The target is a TIGR04222 domain-containing membrane protein from Streptomyces: MPTSPEPPGPAQRDLDLYDIAFLAGGGRRVAETALITLRDRGVIKVRGSRARPGDTPVEQGEIHPVERSLAELCAELDDIAVLLDFVRRGPEVVLIRAQLMSDGSLTCFRHRVTALGRRRLAQAQARGTWPAHVFEGSTALKDRRLARTLDNASLPSGLGRALARMGRALDPDHGASGSDGPDHGSSGGGGGGGD

The starting binder is a nanobody (VHH) of 114 residues: QVQLQESGGGLVQAGGSLRLSCAASGSIFSGDRLGWYRQAPGKQREFVAISAGDLTSSAGSVKGRFTISRDNAKNTVYLQMNSLEPEDTAVYYCNVRDALGRYWGQGTQVTVSA

Co-folded model of the target and the binder:
């Protein structure tokens, strides 16, 4: 006996830009999306592998917590790879993941995208209200310079990876790191392929 | 809602070492961003070091000399300062960024004599 319509549950929560970014590409996609968004708004400026505060002030109103975190970090750090690493490991992304787990879009144990999560992601993409790069990553960017910057920062290059490993002393994570981080269910394209 | 209290500042001769501590009144989680900043007289506050999880970074002017660390069991952030120089003289501030806000301590004075 249904005494009332099903209450609007977690499955009915509207996903924002960063929820969608997480479903599409995990914390890395969230960080990249924040960088692109702040750069497009003039809050940060990107040159080469570096970023710095831009001329447009941050409005108090609708700044997402991830965007605020990146803007704060950009005042202190200028290396894009480092900025993205701090953002994707930050408390705002942890909260996004927890909220998506709570509403059934991610599994609780391995944080894999559920069938519900995949459906919500597909519906968001079909509506066409969000930029393509949120779903597809840097390959959807018209700005080829920015796309290269993001690709270099993401460590898909074998050379970039090798140099980073040599700089930190070799860790045994190279060939057996398949269990790290959030599992999205879709790989989003095997970054760089032959590198 | 996190309150932060720095300690460990003082007077030290050039070449010496100090360790600053920052006690937090609430829980600090491994993903929270922890930082140290400093402000010398007549200058703007500048970044010294930050940490999130196992990731750390420091300003070029202190790289190799200052190390940020944390003790999660004590909700405490540390800044180990070695090879101190008179230019390091400043008030040092602890900072925590969590998902809800960004919190600052009241600062501790570090004075490095020649």

The site is a mostly helical stretch of the target from Arg68 to Leu95. It offers acidic Glu72 and Glu76, hydrophobic Leu73, Leu77 and Phe86, and the segment Arg89, Gly90 and Pro91. Both chains are numbered sequentially, without an antibody scheme.

In the starting binder, Arg33 (CDR1), Arg97 and Arg102 (both CDR3) form salt bridges with the acidic residues, while framework Tyr37 and Phe47 meet target Glu76. CDR2 gathers around target Phe86. All structures and effects on binding described here are inferred by computation, not observed in experiments. Each candidate carries substitutions in the binder and is compared with the parent sequence, meaning the best design up to that point.

## Candidate 1

Arg33Ser + Ile50Phe comes out far behind in the prediction. In the parent sequence, Arg33 pairs with target Glu72 and lies against Leu73, while Ile50 in CDR2 contacts target Leu77 and Phe86. Serine lacks arginine's reach and charge, and phenylalanine needs more room than isoleucine. The candidate cannot be placed reliably on the target, so its contacts are unknown.

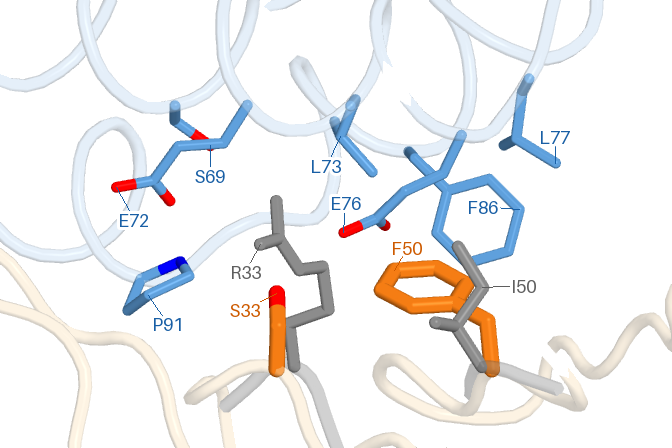
Arg33Ser + Ile50Phe is overlaid on the parent pose near target Glu72, Leu73 and Phe86, with old side chains gray, new ones orange and target residues blue. Throughout, dashed lines are the polar contacts of just the one model drawn; the text goes by what most predictions agree on, which may be fewer bonds.

## Candidate 2

Arg33Gly + Leu55Arg is predicted to be very harmful. Glycine removes the side chain that pairs with target Glu72, and arginine replaces a CDR2 leucine resting on target Asp85, Phe86 and Arg89. Repulsion from Arg89 is conceivable, but no dependable binding arrangement emerges to check it.

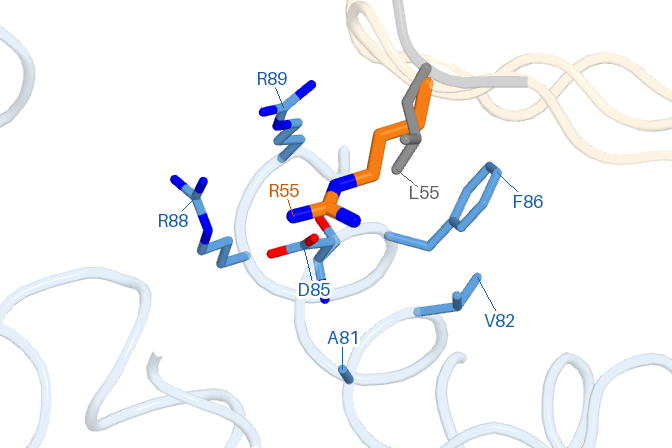
Leu55Arg is overlaid on the parent pose beside target Asp85, Phe86 and Arg89.

## Candidate 3

With Gly31Lys + Arg33Glu + Leu55Gly, the binder falls far behind in the prediction. Gly31 in CDR1 only grazes target residues 89 to 91 in the parent sequence. The other substitutions put a negative charge where target Glu72 had a positive partner and strip away the leucine's packing. Either could explain why the model finds no convincing fit.

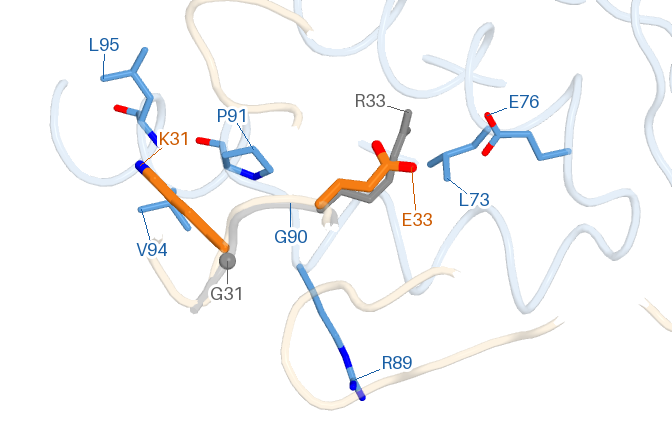
Gly31Lys + Arg33Glu is overlaid on the parent pose near target Leu73, Glu76 and Pro91.

## Candidate 4

Ile50Phe + Arg97Val + Arg102Leu comes out far behind in the prediction. Besides enlarging position 50, it removes both CDR3 arginines, which between them pair with target Glu72 and Glu76. Hydrophobic side chains are presumably poor partners for these acids, although the complex is too uncertain to show new contacts.

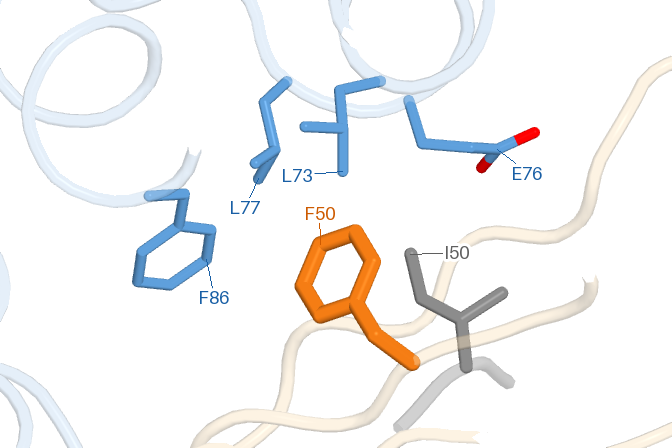
Ile50Phe is shown with target Leu73, Glu76, Leu77 and Phe86.

## Candidate 5

Asp32Val + Ile50Arg + Thr56Ile is predicted to be harmless but brings no gain, so it is not kept. Arg50 retains isoleucine's contacts with target Leu77 and Phe86, adds Leu73 and forms a salt bridge with Glu76. Possibly offsetting this, binder Arg33 and Arg102 lose their bridges to target Glu72 and Glu76, respectively, and binder Phe47 leaves target Leu77. Positions 32 and 56 remain peripheral.

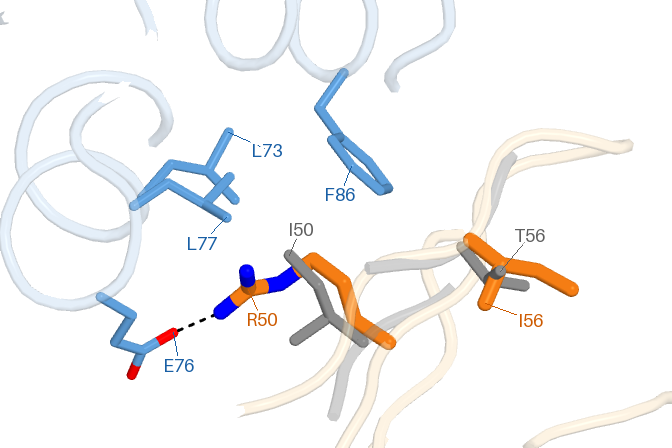
Ile50Arg + Thr56Ile is shown with target Leu73, Glu76, Leu77 and Phe86.

## Candidate 6

Gly31Ser + Arg33Tyr + Ser57Ala comes out ahead in the prediction and becomes the parent sequence. Tyr33 gives up the salt bridge but keeps target Leu73, spreads onto Phe86, Gly90 and Pro91, and hydrogen bonds to the Phe86 backbone. A ring tipped with a hydroxyl appears well suited to this largely nonpolar surface with accessible backbone.

Ser31 now reaches target Val94. Ala57 stays on target Phe86 and adds Leu77, a contact that binder Ile50 loses. Tyrosine changes the contacts most, but its contribution is not isolated.

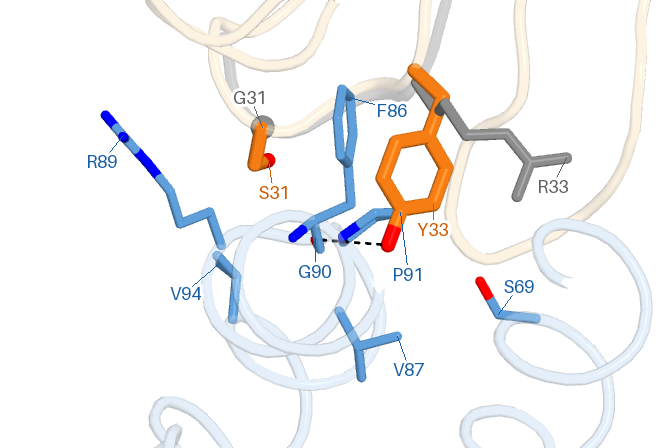
Gly31Ser + Arg33Tyr is shown with target Phe86, Gly90, Pro91 and Val94.

## Candidate 7

Tyr33Trp + Ser51Trp is predicted to be harmful. Trp33 preserves tyrosine's contacts, including the backbone hydrogen bond, and adds target Ser69 and Val87. Position 51 in CDR2 only brushes target Phe86 before and after. The contacts do not explain the setback.

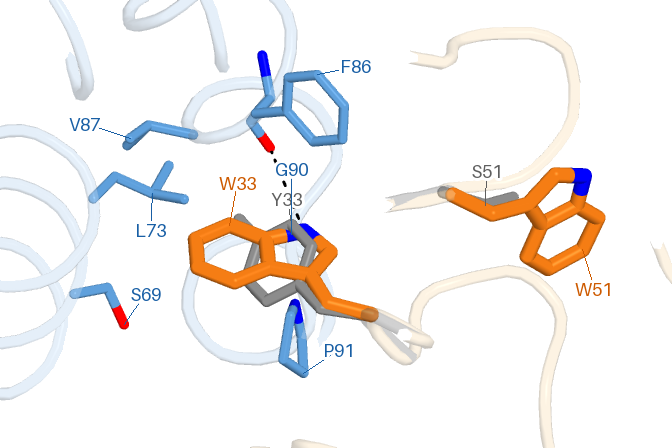
Tyr33Trp + Ser51Trp is shown near target Ser69, Phe86 and Val87, with the parent binder overlaid on the new pose.

## Candidate 8

Leu55Tyr + Thr56Ala comes out level in the prediction, and the parent sequence stays. Tyr55 covers target Asp85, Phe86 and Arg89 as leucine does, adding Val82 and a hydrogen bond to Asp85. Position 56 remains marginal. The new bond may do little more than replace bonds to water.

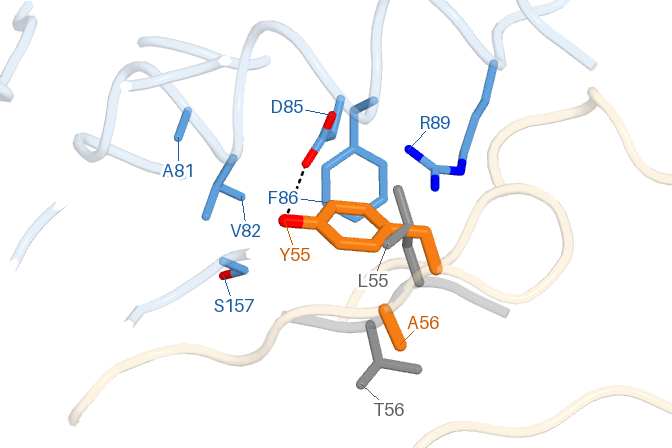
Leu55Tyr + Thr56Ala is shown with target Val82, Asp85, Phe86 and Arg89.

## Candidate 9

Tyr33Arg + Ile50Phe puts the binder behind in the prediction. Arg33 regains the bridge to target Glu72 and hydrogen bonds to Ser69, but abandons Phe86, Gly90 and Pro91. Phe50 extends from target Phe86 to Leu73, Glu76 and Leu77, while binder Tyr37 loses its packing and hydrogen bond with target Glu76. The new ring may crowd out that polar contact.

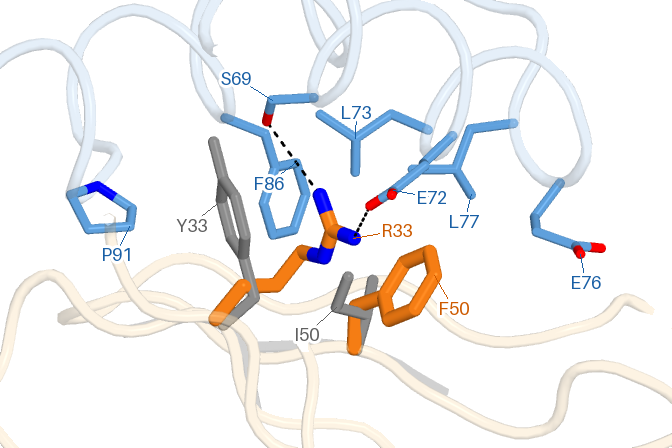
Tyr33Arg + Ile50Phe is shown with target Ser69, Glu72, Glu76 and Phe86.

## Candidate 10

Tyr33Ile + Ser51Glu + Ala99Asp is predicted to be very harmful, and no trustworthy placement results. Isoleucine cannot supply tyrosine's hydrogen bond, and aspartate puts a charge where Ala99 in CDR3 rests on target Pro91. Adding acids at positions 51 and 99 may also be unfavorable at a site with several glutamates.

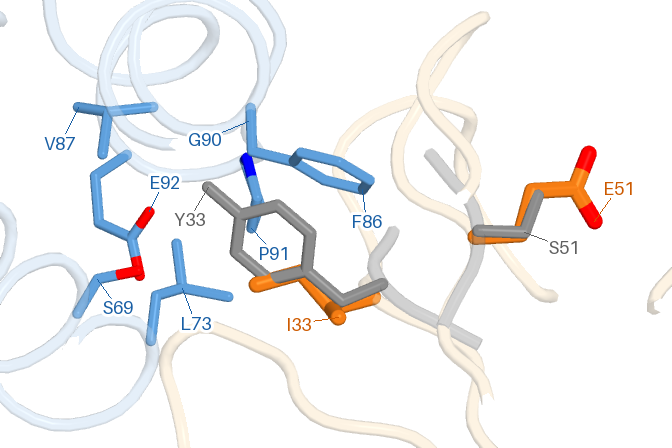
Tyr33Ile + Ser51Glu is overlaid on the parent pose near target Leu73, Phe86, Pro91 and Glu92.

## Candidate 11

Tyr33Leu + Ile50Phe comes out behind in the prediction. Leu33 holds target Leu73 and Phe86 but loses Gly90, Pro91 and the backbone hydrogen bond. Phe50 spreads as in candidate 9, and binder Tyr37 again parts from target Glu76. This recurrence casts suspicion on Phe50, although both candidates also lack Tyr33.

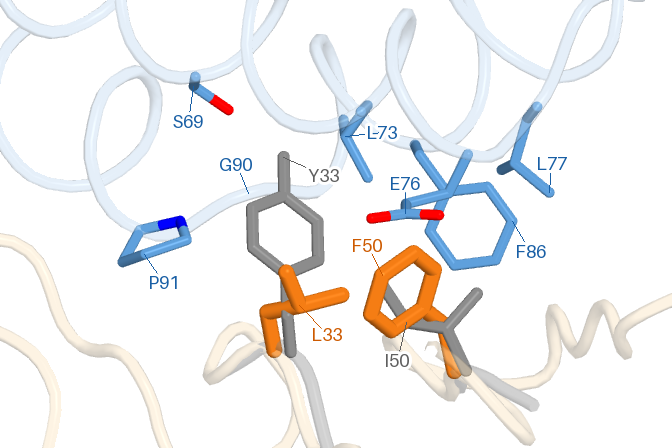
Tyr33Leu + Ile50Phe is shown with target Leu73, Glu76, Leu77 and Phe86.

## Candidate 12

The prediction places Ser51Met + Ala52Tyr far behind. Ala52 in CDR2 touches only target Phe86, whereas tyrosine also reaches Arg89, Gly90 and Pro91. Met51 remains at the fringe. The binder shifts, losing the Tyr33 hydrogen bond and the contact of Ala99 with target Pro91. Tyr52 plausibly competes for surface that Tyr33 already occupies.

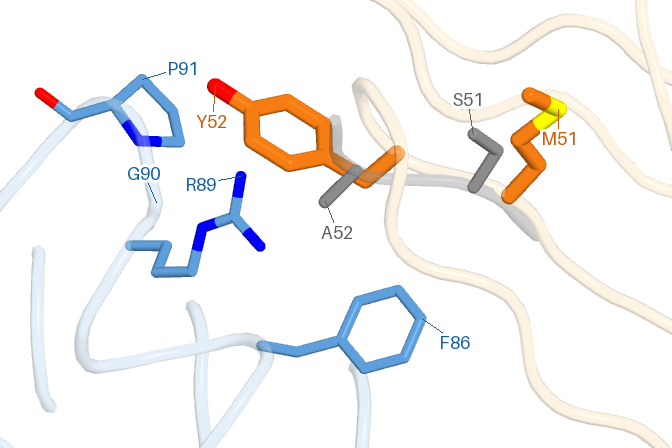
Ser51Met + Ala52Tyr is shown with target Phe86, Arg89, Gly90 and Pro91.

## Candidate 13

Phe29Ala + Ser58Tyr + Leu100Phe is predicted to be harmless, with no advantage to carry forward. None of these positions, one in each CDR, engages the target consistently in the parent sequence. Phe100 now meets target Leu95 and binder Ala99 gains target Glu92, but this extra packing at the end of the site seems to count for little.

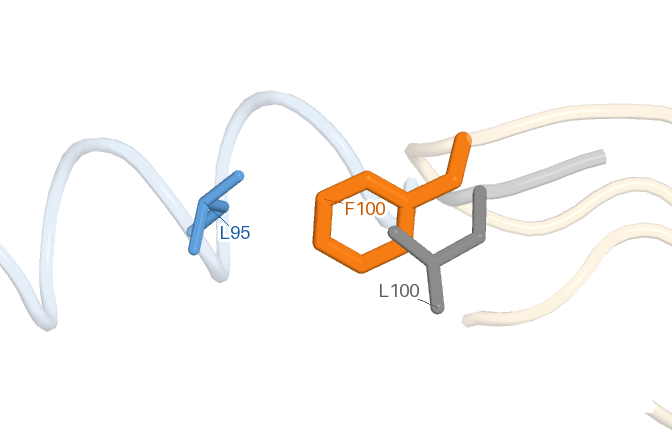
Leu100Phe is shown with target Leu95.

## Candidate 14

Leu55Ser + Arg97Ser + Ala99Thr comes out far behind in the prediction, with no reliable binding geometry. Serine can reproduce neither the broad packing of Leu55 nor the salt bridges from Arg97 to target Glu72 and Glu76. Threonine adds a branched, polar group near target Pro91. Any of these could contribute.

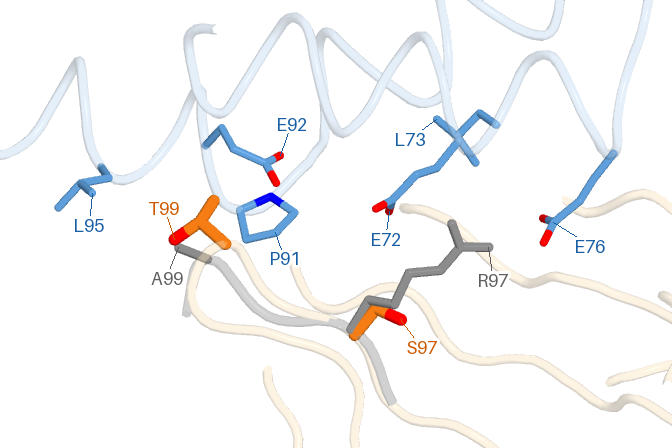
Arg97Ser + Ala99Thr is overlaid on the parent pose near target Glu72, Glu76 and Pro91.

## Candidate 15

Ser51Asn + Asp54Ala leaves the prediction essentially unchanged and is not adopted. Asn51, like serine, scarcely reaches target Phe86. Ala54 in CDR2 gives up a salt bridge with target Arg89, which suggests that this pairing is dispensable.

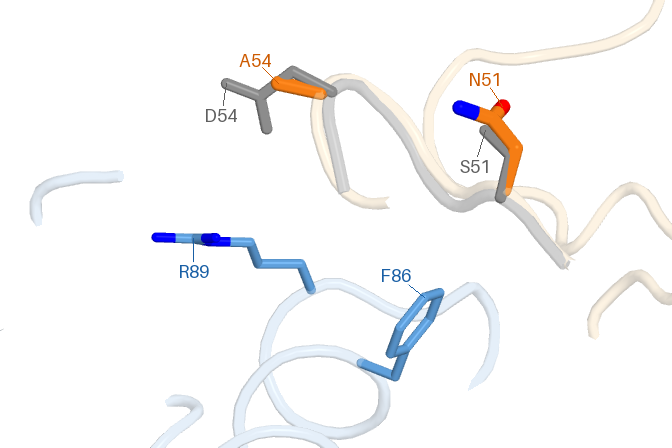
Ser51Asn + Asp54Ala is shown with target Phe86 and Arg89.

## Candidate 16

Ser31Phe + Leu55Trp + Ala99Phe is predicted to be harmful. Phe31 adds target Pro91 to Val94, and Phe99 adds target Leu95 to Pro91. Trp55 keeps target Phe86 and Arg89 but exchanges Asp85 for His184, outside the main site. Three large rings may be hard to accommodate, though the contacts identify no clear cause.

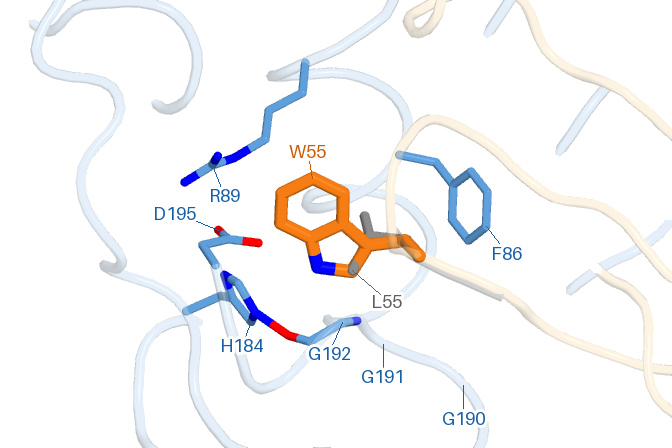
Leu55Trp is shown near target Phe86, Arg89 and His184, with the parent binder overlaid on the new pose.

## Candidate 17

Ala52Thr + Asp98Asn is predicted to be helpful, and both substitutions enter the parent sequence. Thr52 stays against target Phe86 and adds a hydrogen bond to the Arg89 backbone, with little extra bulk. Asn98 in CDR3 only skims target Pro91 and Glu92, as aspartate does, but losing the charge may ease repulsion from Glu92.

Elsewhere, binder Ser31 gains target Gly90 and binder Ala99 loses target Pro91. Binder Arg102 hydrogen bonds to target Ser69 while approaching the like charge of Arg68. Neither substitution can be credited alone.

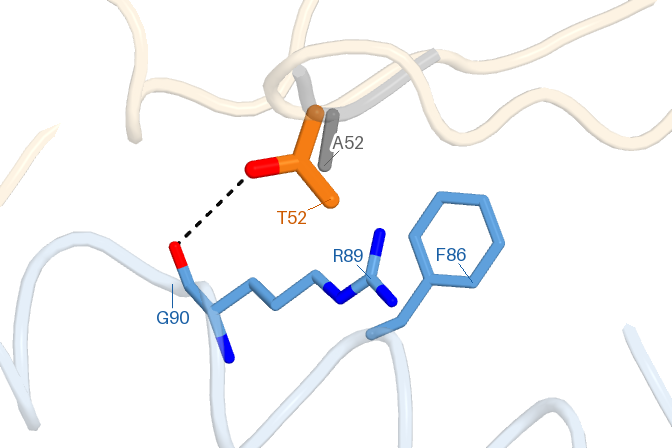
Ala52Thr is shown with target Phe86, Arg89 and Gly90.

## Candidate 18

Thr52Val + Ala57Ser comes out level in the prediction and is not kept. Valine, similar in shape to threonine, lies against target Phe86 and Arg89 without the hydrogen bond. Ser57 keeps target Phe86 but loses Leu77, and binder Ser31 loses target Gly90. Compact shape may therefore matter more at position 52 than the hydroxyl does.

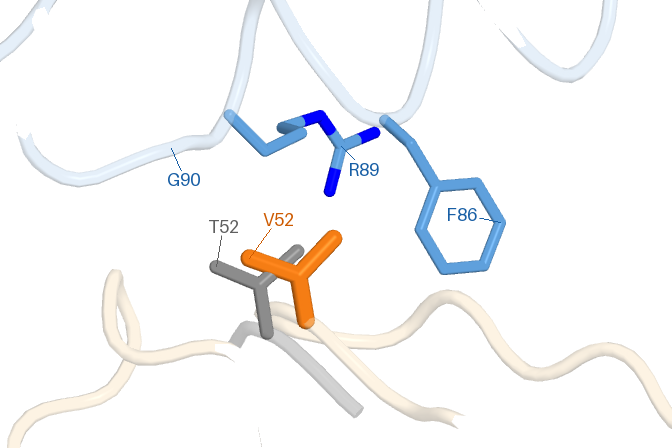
Thr52Val is shown with target Phe86, Arg89 and Gly90.

## The resulting design

Candidate 17 is the best overall, carrying Gly31Ser + Arg33Tyr + Ala52Thr + Ser57Ala + Asp98Asn. It comes out far ahead of the starting binder in the prediction, and its interface is modelled with confidence.

Its sequence is: QVQLQESGGGLVQAGGSLRLSCAASGSIFSSDYLGWYRQAPGKQREFVAISTGDLTASAGSVKGRFTISRDNAKNTVYLQMNSLEPEDTAVYYCNVRNALGRYWGQGTQVTVSA

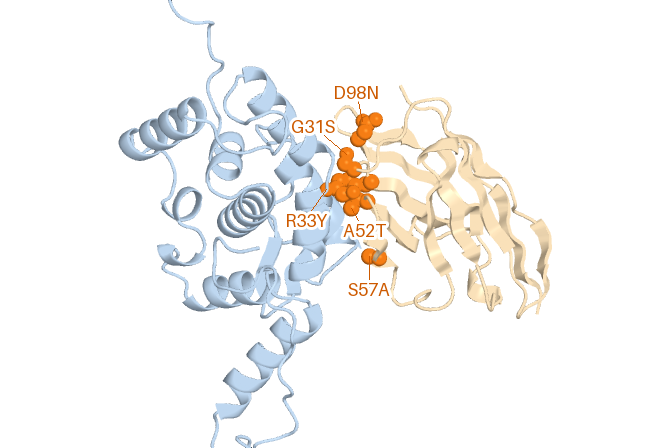
The whole final complex is shown with the target pale blue, the binder pale orange and side chains that differ from the start as orange spheres.

The predictions favor a binder that covers the hydrophobic surface around target Phe86 while supplying partners for the neighboring acids. Because substitutions come in groups, preferences at single positions are inferences. At binder position 33, the favored residue is tyrosine, which combines broad packing with a backbone hydrogen bond. Around it sit Ile50, a compact threonine or valine at 52, leucine or tyrosine at 55, and small residues at 31 and 57. On the acidic side, binder Arg97 pairs with target Glu72 and Glu76, and binder Arg102 with target Glu72 and Glu92, supported by framework Tyr37 and Phe47.

The predictions disfavor combinations that remove the CDR3 arginines, shrink position 55 to glycine or serine, replace Tyr33, or put an aromatic ring at 50 or 52. Binder positions 29, 32, 54, 56, 58 and 100 appear to tolerate the substitutions tried. Extra contacts from bulkier residues bring no predicted gain here, so the favored side chains are those that fit without displacing their neighbors.